Case study: a three-stranded grip on a bacterial signal peptidase

The target is the S26 family signal peptidase of Hyphomonas chukchiensis, possibly a single domain of it.

Target sequence: MDGVSRGDLVVSNLPEEASKLASERHYLAPGIPVIKTVRALDGDRVCEIDGVLEINGAPTVRLLPADRLGRALPSPWKGCSQLQPGEVLLLSDRTPDSFDGRYFGAVRKSDIVGQAVWLGGAGKQPVEDGFEESGMRPEVT

Starting binder, 63 residues: MKKKNLLFKPKGEDTIYTLTLVRDEENDGLLFAKAILKGGKTLIASFEVSPNKDSSEIDYIKL

Computed backbone of the complex, before any changes:
């Protein structure tokens, strides 16, 4: 099952450390997978520069400096990294404040439990008639 | 939006399921997707997980 491509929407378990952090901070209950978009794969270079995540030099999403209670969020992409075989960067293209790979790093392909596609072809539309799931993220960066 | 279902193909299966979007309106309005898998097991997955939202009171049975 190596058919994961950039732009795919996937259902993935969180890495163990991410799941623990999310559970302890009440971002997400243990055992609940996330649905996110594949934004980087093996061979892609991911960097955090001045609070902005870049993929292959392209600004993509902004990082929050802290969560709602002022607690620090992980910064795994400082100092740039190139993704390795089996690593996948998952981001939301729907919500600017998503808890996703910008904070917890890459997932393994083995964490991905399946692929999803939108019915009606609207999976990446950021500002659709009252749902603002990801429409502001690219513009804020 | 609420076009609001997805097709979901689990890894290692040929079966395709419908994921239905549901929103927990009582707890920050967080968005989830739900499917009933083969064998009657429920998949609940989170579309909107955020460091700025609290999930501690979500009733997954109610979703």
């Amino acid at each position: 099952m190596d058919g994961v491509s950039r732009g795919d929407l996937v259902v993935s378990n969180l890495p163990e450390e991410a799941s623990k952090l999310a559970s302890e901070r009440h971002y997400l209950a243990p055992g609940i997978p996330v649905i996110k978009t594949v934004r980087a794969l093996d061979g892609d270079r991911v960097c955090e520069i001045d609070g902005v995540l870049e993929i292959n030099g392209a600004p993509t999403v902004r990082l929050l400096p802290a969560d709602r209670l002022g607690r620090a969020l992980p910064s795994p992409w400082k100092g740039c990294s190139q993704l390795q075989p089996g690593e996948v960067l998952l981001l939301s293209d729907r919500t600017p404040d998503s808890f996703d790979g910008r904070y917890f790093g890459a997932v393994r392909k083995s964490d991905i439990v399946g692929q999803a596609v939108w019915l009606g072809g609207a999976g990446k539309q950021p500002v659709e008639d009252g749902f603002e799931e990801s429409g502001m993220r690219p513009e804020v960066t | 939006m609420k076009k609001k279902n997805l097709l979901f193909k689990p890894k290692g299966e040929d079966t395709i399921y419908t994921l239905t979007l549901v929103r927990d309106e009582e707890n920050d309005g967080l968005l989830f997707a739900k499917a009933i898998l083969k064998g009657g097991k429920t998949l609940i997955a989170s579309f909107e997980v955020s460091p700025n939202k609290d999930s501690s009171e979500i009733d997954y049975i109610k979703l």

Structures and outcomes alike are computed, not measured; the effects described here are likely, but they remain unverified predictions of a model.

The first variant changes two loop residues of the starting binder, p.Met1Asn and p.Glu48Asn. Binder Met1 only grazes target Glu128, while binder Glu48 lies against target Thr95. With both mutations in place, predicted binding is improved, and this variant becomes the best design so far. Asn1 merely brushes target Gln125, and Asn48 makes no steady contact, so new contacts at these positions do not explain the gain. One possible reason is charge: Glu48 sits near the target's acidic Asp129, and asparagine removes a like charge. The two mutations are not separated.

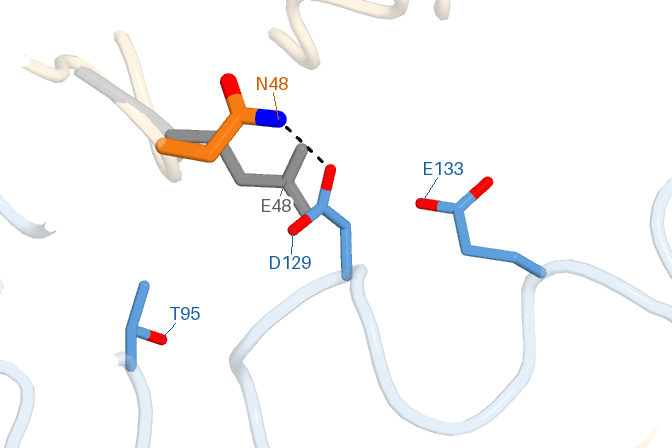
Close-up of p.Glu48Asn, with the old side chain in gray, the new one in orange and target residues Thr95, Asp129 and Glu133 in blue. Throughout, dashed lines are the polar contacts of just the one model drawn; the discussion ignores those that don't recur across predictions.

The next variant carries p.Leu31Tyr, in the binder's third strand. Leu31 has no steady contact with the target. Computed binding is essentially unchanged, and the best design so far stays as it was. The tyrosine side chain does form a hydrogen bond to the backbone of target Asp129, but one added polar contact at this edge seems to bring little net benefit.

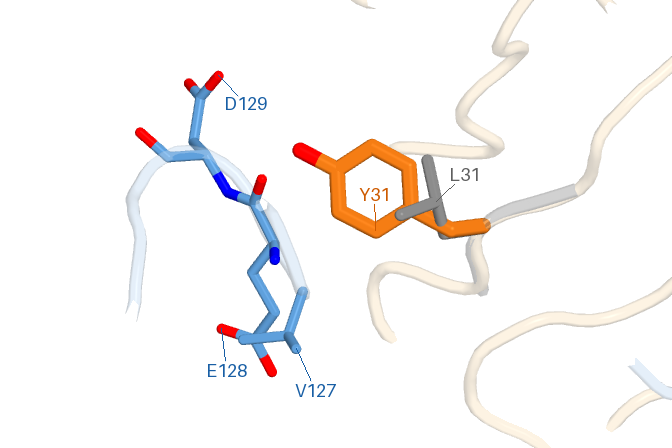
Close-up of p.Leu31Tyr, with target residues Val127, Glu128 and Asp129.

Two loops change together in the variant with p.Lys11Leu and p.Pro51Gln. The Lys11 side chain hydrogen-bonds to the backbone of target Lys109 and Ile112, and its backbone pairs with Val113. Pro51 packs among target Tyr27, Asp67, Leu73, Phe99 and Tyr103, while its backbone bonds with that of Arg68. The pair is predicted to destabilize the complex strongly, and neither mutation is kept. Leu11 retains the backbone pairing and packs on Ile112 and Val113, but cannot replace the lysine's polar bonds. At Gln51 the backbone bond moves from Arg68 to Asp97, the binder shifts on the target, and binder Ser55 loses its hydrogen bonds to His26 and Leu28. How much each mutation contributes is unclear.

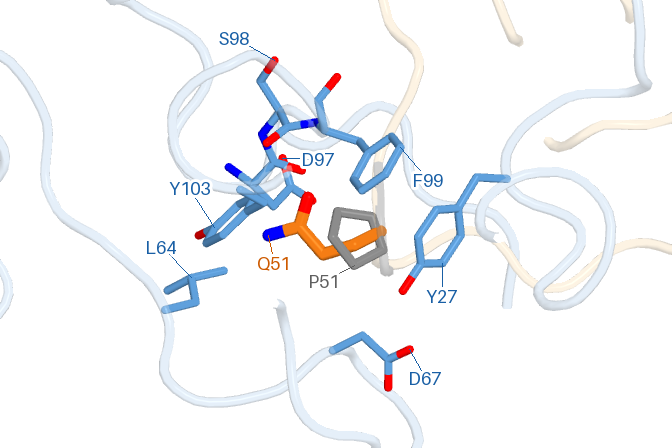
Close-up of p.Pro51Gln, with target residues Tyr27, Leu64, Asp67, Asp97, Ser98, Phe99 and Tyr103.

Now p.Pro51His is tried alone, replacing the same proline in its pocket of Tyr27, Asp67, Leu73, Phe99 and Tyr103. The variant is expected to be a much weaker binder, so Pro51 stays. His51 still packs on most of these residues, but its backbone again bonds with Asp97 instead of Arg68, and the neighboring Asn52 side chain loses its hydrogen bond to the Arg68 backbone. Proline has an unusually restricted backbone, which may help hold this loop in the favored arrangement.

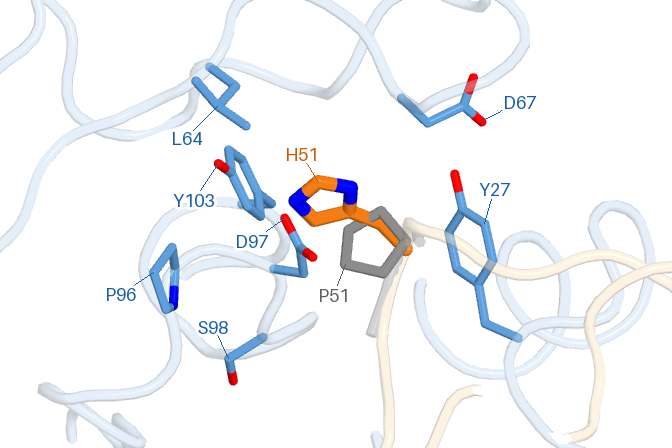
Close-up of p.Pro51His, with target residues Tyr27, Leu64, Asp67, Pro96, Asp97, Ser98 and Tyr103.

The following variant combines p.Leu6Phe, in the first strand, with p.Ala45Gly, in the fourth. Leu6 packs on target Val117 and Trp118; Ala45 packs on Pro33 and Ile35. By the score, the double variant is inferior to the best design so far, which is retained. Phe6 reaches Leu9 and Pro126 as well as Trp118, but no longer packs on Val117. Gly45 only skims Ile32, Pro33 and Ile35, as expected for a residue with no side chain to offer them. The loss cannot be assigned to one mutation.

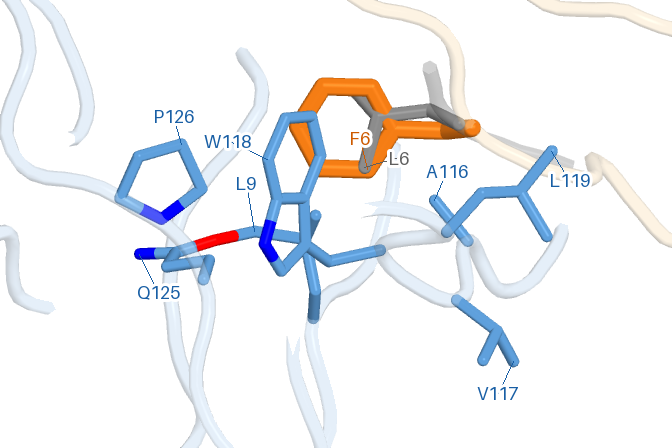
Close-up of p.Leu6Phe, with target residues Leu9, Ala116, Val117, Trp118, Leu119, Gln125 and Pro126.

In the first strand, p.Phe8Tyr alters a side chain that packs on target Val11, Val113 and Gly114. Predicted binding barely moves, and the best design so far does not change. Tyr8 keeps its packing on Val11 and Gly114, and its side chain gains a hydrogen bond to the backbone of Val113. The ring is preserved and only a hydroxyl is added, which may be why the effect is so small.

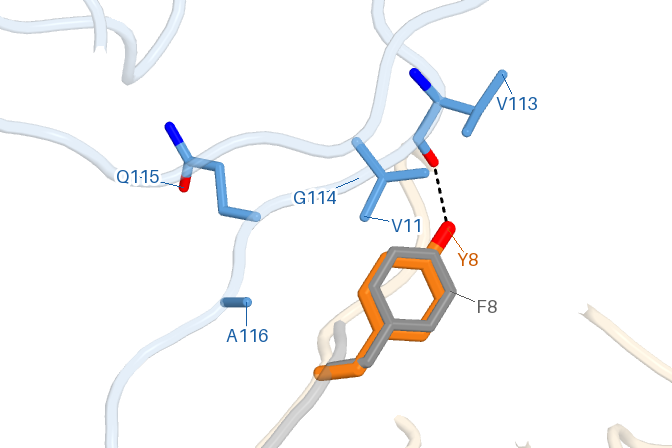
Close-up of p.Phe8Tyr, with target residues Val11, Val113, Gly114, Gln115 and Ala116.

Two conservative swaps come next: p.Leu7Val in the first strand and p.Ile44Leu in the fourth. Leu7 pairs with target Val117 through its backbone and packs on Leu119, whereas Ile44 lightly touches Ile32 and Pro33. The score hardly distinguishes this variant from the best design so far, which stands. Val7 keeps the backbone pairing and packs on Val117 and Leu119, and Leu44 touches the same two residues as before. Both mutations exchange one aliphatic side chain for another, consistent with the small effect.

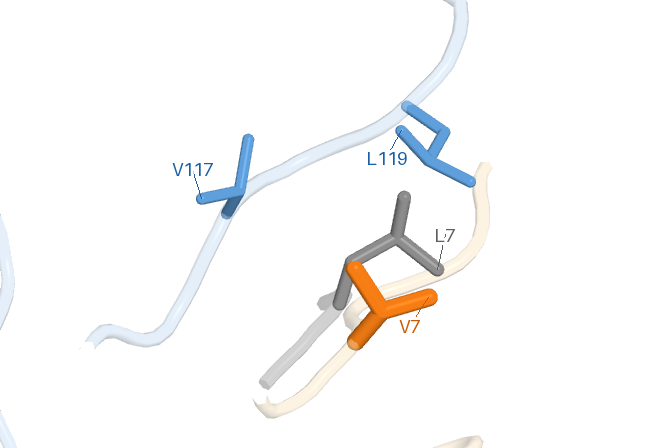
Close-up of p.Leu7Val, with target residues Val117 and Leu119.

Another double variant joins p.Leu6Phe to p.Pro51Lys. Leu6 again starts against target Val117 and Trp118, and Pro51 in its pocket with its backbone bonded to Arg68. Computed binding goes down sharply, and both mutations are dropped. Phe6 packs widely, on Leu9, Ile35, Ala116, Val117, Trp118 and Pro126, yet Lys51 has only a glancing contact with Asp97. The binder moves, and the salt bridge between binder Asp54 and target Arg68 is lost. A long, charged lysine is probably a poor substitute for proline beside Tyr27, Leu73 and Phe99, though the variant does not isolate it.

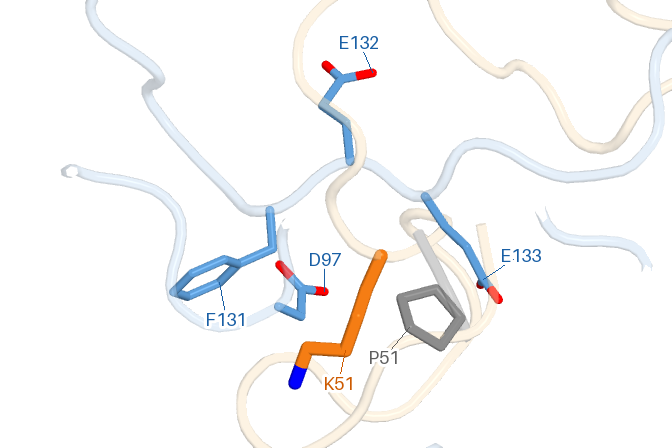
Close-up of p.Pro51Lys, with the old binder laid onto the new pose and target residues Asp97, Phe131, Glu132 and Glu133.

In the long loop after the fourth strand, p.Ser56Gly replaces a serine that packs on target His26. This single mutation is predicted to destabilize the complex, and Ser56 is kept. Gly56 has no steady contact, and the side chain of neighboring Ser55 loses its hydrogen bond to the backbone of Leu28. Glycine both removes the side chain and makes a loop more flexible, so either effect may contribute.

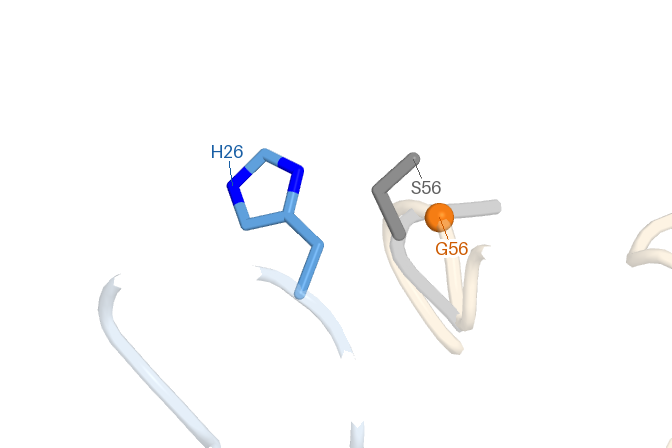
Close-up of p.Ser56Gly, with target residue His26.

The variant with p.Glu25Lys and p.Phe47Lys changes two more loop positions. Glu25 has no steady contact with the target; Phe47 packs on Ile35, and its backbone hydrogen-bonds to Lys36. Predicted binding is about the same, and neither mutation is carried forward. Lys25 remains without steady contact. Lys47 packs on Ile35 and Trp118, although the backbone bond to Lys36 disappears. The long aliphatic part of lysine may offer enough nonpolar surface to stand in for the ring.

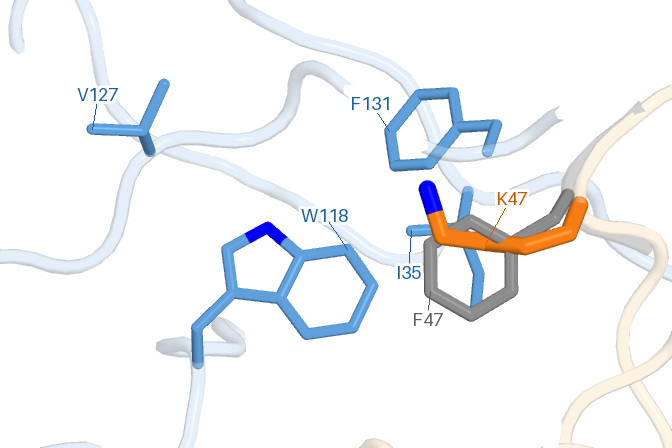
Close-up of p.Phe47Lys, with target residues Ile35, Trp118, Val127 and Phe131.

With p.Asp54Asn, the loop loses a negative charge that forms a salt bridge with target Arg68. The outcome is close to even, and Asp54 remains in the best design so far. Asn54 has only light contact with His26 and Arg68. On this evidence, the salt bridge seems to add little net predicted affinity.

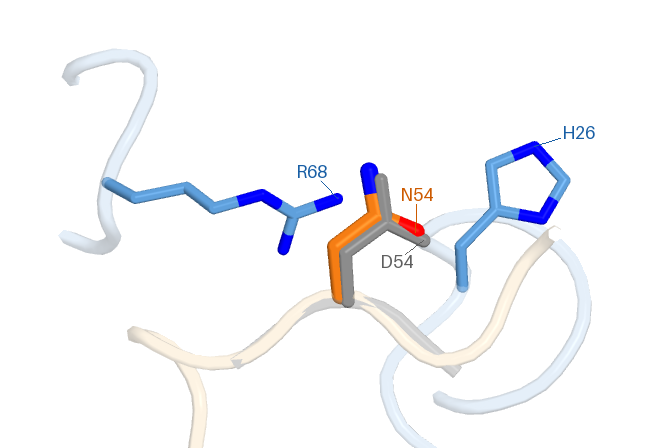
Close-up of p.Asp54Asn, with target residues His26 and Arg68.

The fourth strand is tested by p.Ser46Tyr. Ser46 pairs with target Pro33 and Ile35 through its backbone. The variant is expected to be a far weaker binder, and the serine stays. Tyr46 preserves both backbone bonds and even packs on Leu28 and Ile32. Elsewhere, however, binder Val49 no longer packs on Val34, Asn52 no longer packs on Arg68, and the Ser55 side chain loses its hydrogen bond to the His26 backbone. Tyrosine's bulk may disturb the neighboring loop.

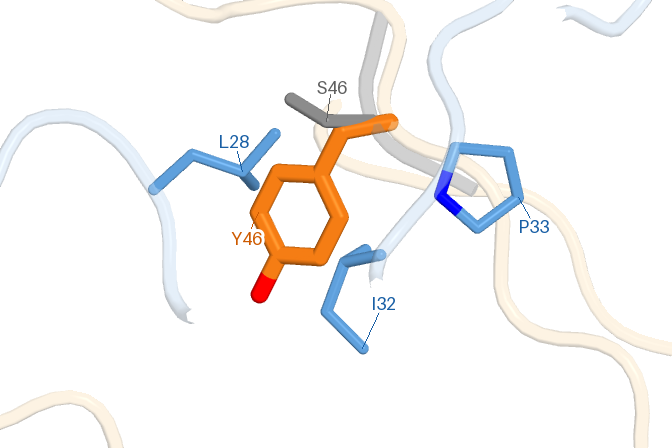
Close-up of p.Ser46Tyr, with target residues Leu28, Ile32 and Pro33.

Next, p.Leu6Tyr is paired with p.Ser56Gly. The old residues pack on Val117 and Trp118 (Leu6) and on His26 (Ser56). Computed binding goes down, leaving the best design so far in place. Tyr6 packs on Leu9, Trp118 and Pro126 but not Val117, while Gly56 just touches His26. Since p.Ser56Gly alone is also predicted to weaken binding, it may account for much of the loss; the effect of Tyr6 remains open.

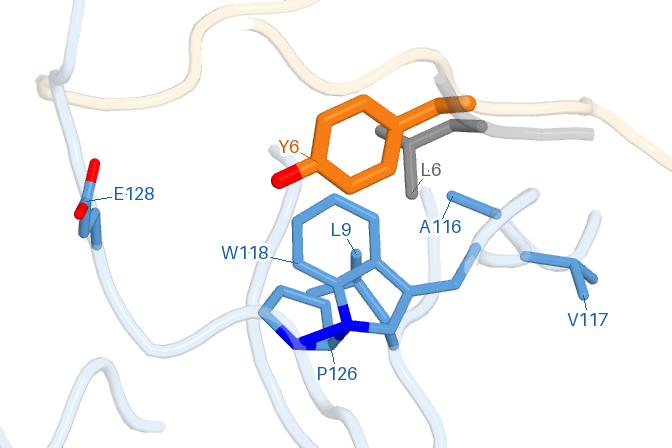
Close-up of p.Leu6Tyr, with target residues Leu9, Ala116, Val117, Trp118, Pro126 and Glu128.

A further pair is p.Phe8Val and p.Asn52Glu. Phe8 packs on Val11, Val113 and Gly114, and the Asn52 side chain hydrogen-bonds to the Arg68 backbone. Together they make the variant greatly inferior by the score, and neither is adopted. Val8 holds on to Val11 alone, as its smaller size would suggest. Glu52 packs on Leu64, Arg68 and Asp97, placing its negative charge beside a target acid. Either change could be costly, and they are not separated.

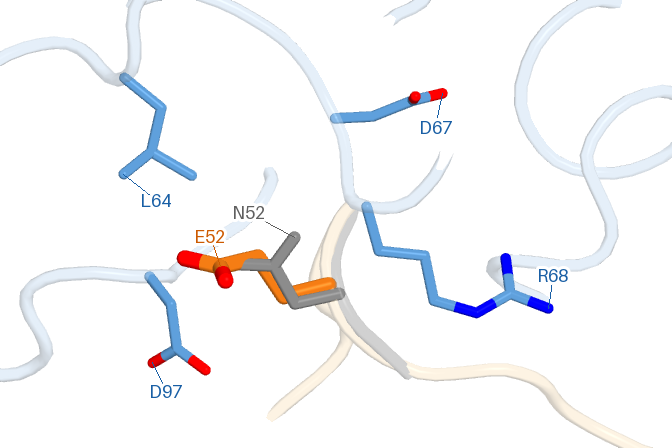
Close-up of p.Asn52Glu, with target residues Leu64, Asp67, Arg68 and Asp97.

Position 47 returns with p.Phe47Met, again replacing a ring that packs on Ile35 and a backbone that bonds to Lys36. This variant is predicted to stabilize the complex, and it becomes the best design so far. Met47 packs on Ile35, Trp118 and Phe131, while the Asn52 side chain gains a hydrogen bond to Asp97. Methionine is nonpolar and flexible, which may help it fit between these hydrophobic residues.

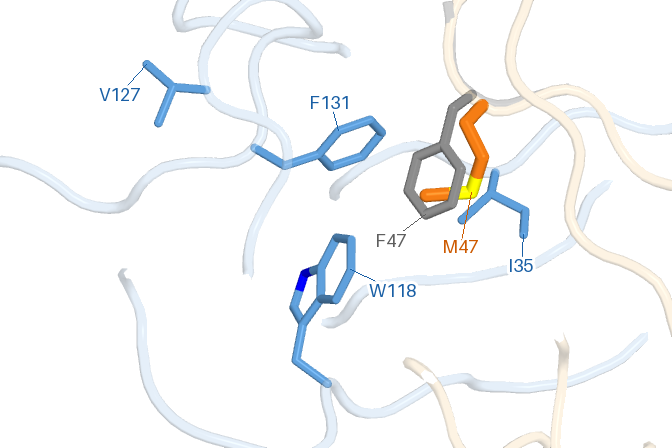
Close-up of p.Phe47Met, with target residues Ile35, Trp118, Val127 and Phe131.

Built on that design, a variant brings in p.Pro51Ile and p.Ser55Glu. Pro51 packs on Tyr27, Asp67, Leu73, Ser98 and Phe99, with its backbone bonded to Arg68. Ser55 pairs with His26 through its backbone, and its side chain bonds to the backbone of His26 and Leu28. The pair is predicted to weaken binding severely, and both residues are kept as they were. Ile51 packs broadly, but its backbone bonds with Asp97 rather than Arg68. Glu55 keeps the His26 pairing, and its side chain now bonds to the Ala29 backbone. Packing alone does not explain the result; the altered backbone bond at position 51 may matter more, although Glu55 could also contribute.

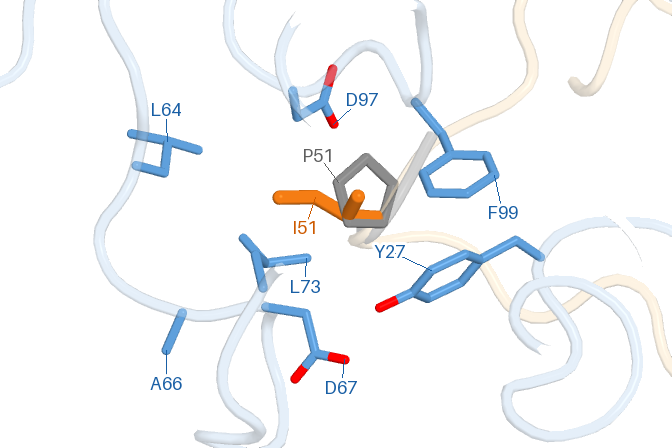
Close-up of p.Pro51Ile, with target residues Tyr27, Leu64, Ala66, Asp67, Leu73, Asp97 and Phe99.

The overall best is therefore the design carrying p.Met1Asn, p.Glu48Asn and p.Phe47Met, which is predicted to bind far more strongly than the starting binder. In its modelled complex, Asn48 hydrogen-bonds to target Asp129, a contact absent when the mutation first appears.

Final binder sequence: NKKKNLLFKPKGEDTIYTLTLVRDEENDGLLFAKAILKGGKTLIASMNVSPNKDSSEIDYIKL

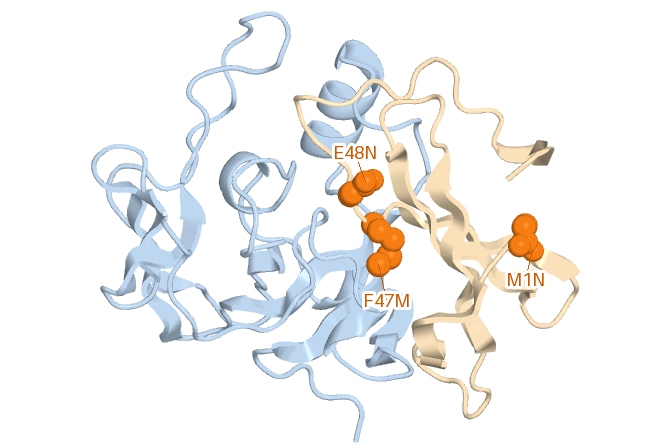
The whole final complex, with the target in pale blue, the binder in pale orange and the side chains that differ from the start as orange spheres.

What the predictions favor is a binder that extends the target's strands and fills the neighboring pocket with a well-held loop. Binder residues 5, 7, 9 and 11 pair with the target's 113–119 stretch, and Ser46 pairs with Pro33 and Ile35. Along these strands, position 7 appears to accept either leucine or valine, and position 8 an aromatic ring, with or without a hydroxyl. Position 46 favors a small side chain over tyrosine. Leucine at 6 and alanine at 45 remain the safer choices, though their replacements are tested only in combination.

Position 51 gives the most consistent lesson. Glutamine, histidine, lysine and isoleucine all accompany a large predicted loss, and histidine shows it alone. Proline, with its backbone bonded to Arg68, is strongly favored. Nearby, serine is preferred to glycine at 56, while the charge at 54 seems dispensable. Asparagine at 52 and serine at 55 are worth keeping, but the evidence against glutamate at either comes from paired mutations.

Position 47 favors a flexible, nonpolar side chain against Ile35, Trp118 and Phe131: methionine outperforms phenylalanine, while lysine is roughly equal to phenylalanine in a paired test. Near the acidic Asp129, neutral asparagine at 48 looks preferable to glutamate, again with the doubt that it arrives alongside a second mutation. The main things to avoid are disturbing Pro51, adding bulk at 46 and removing the side chain at 56.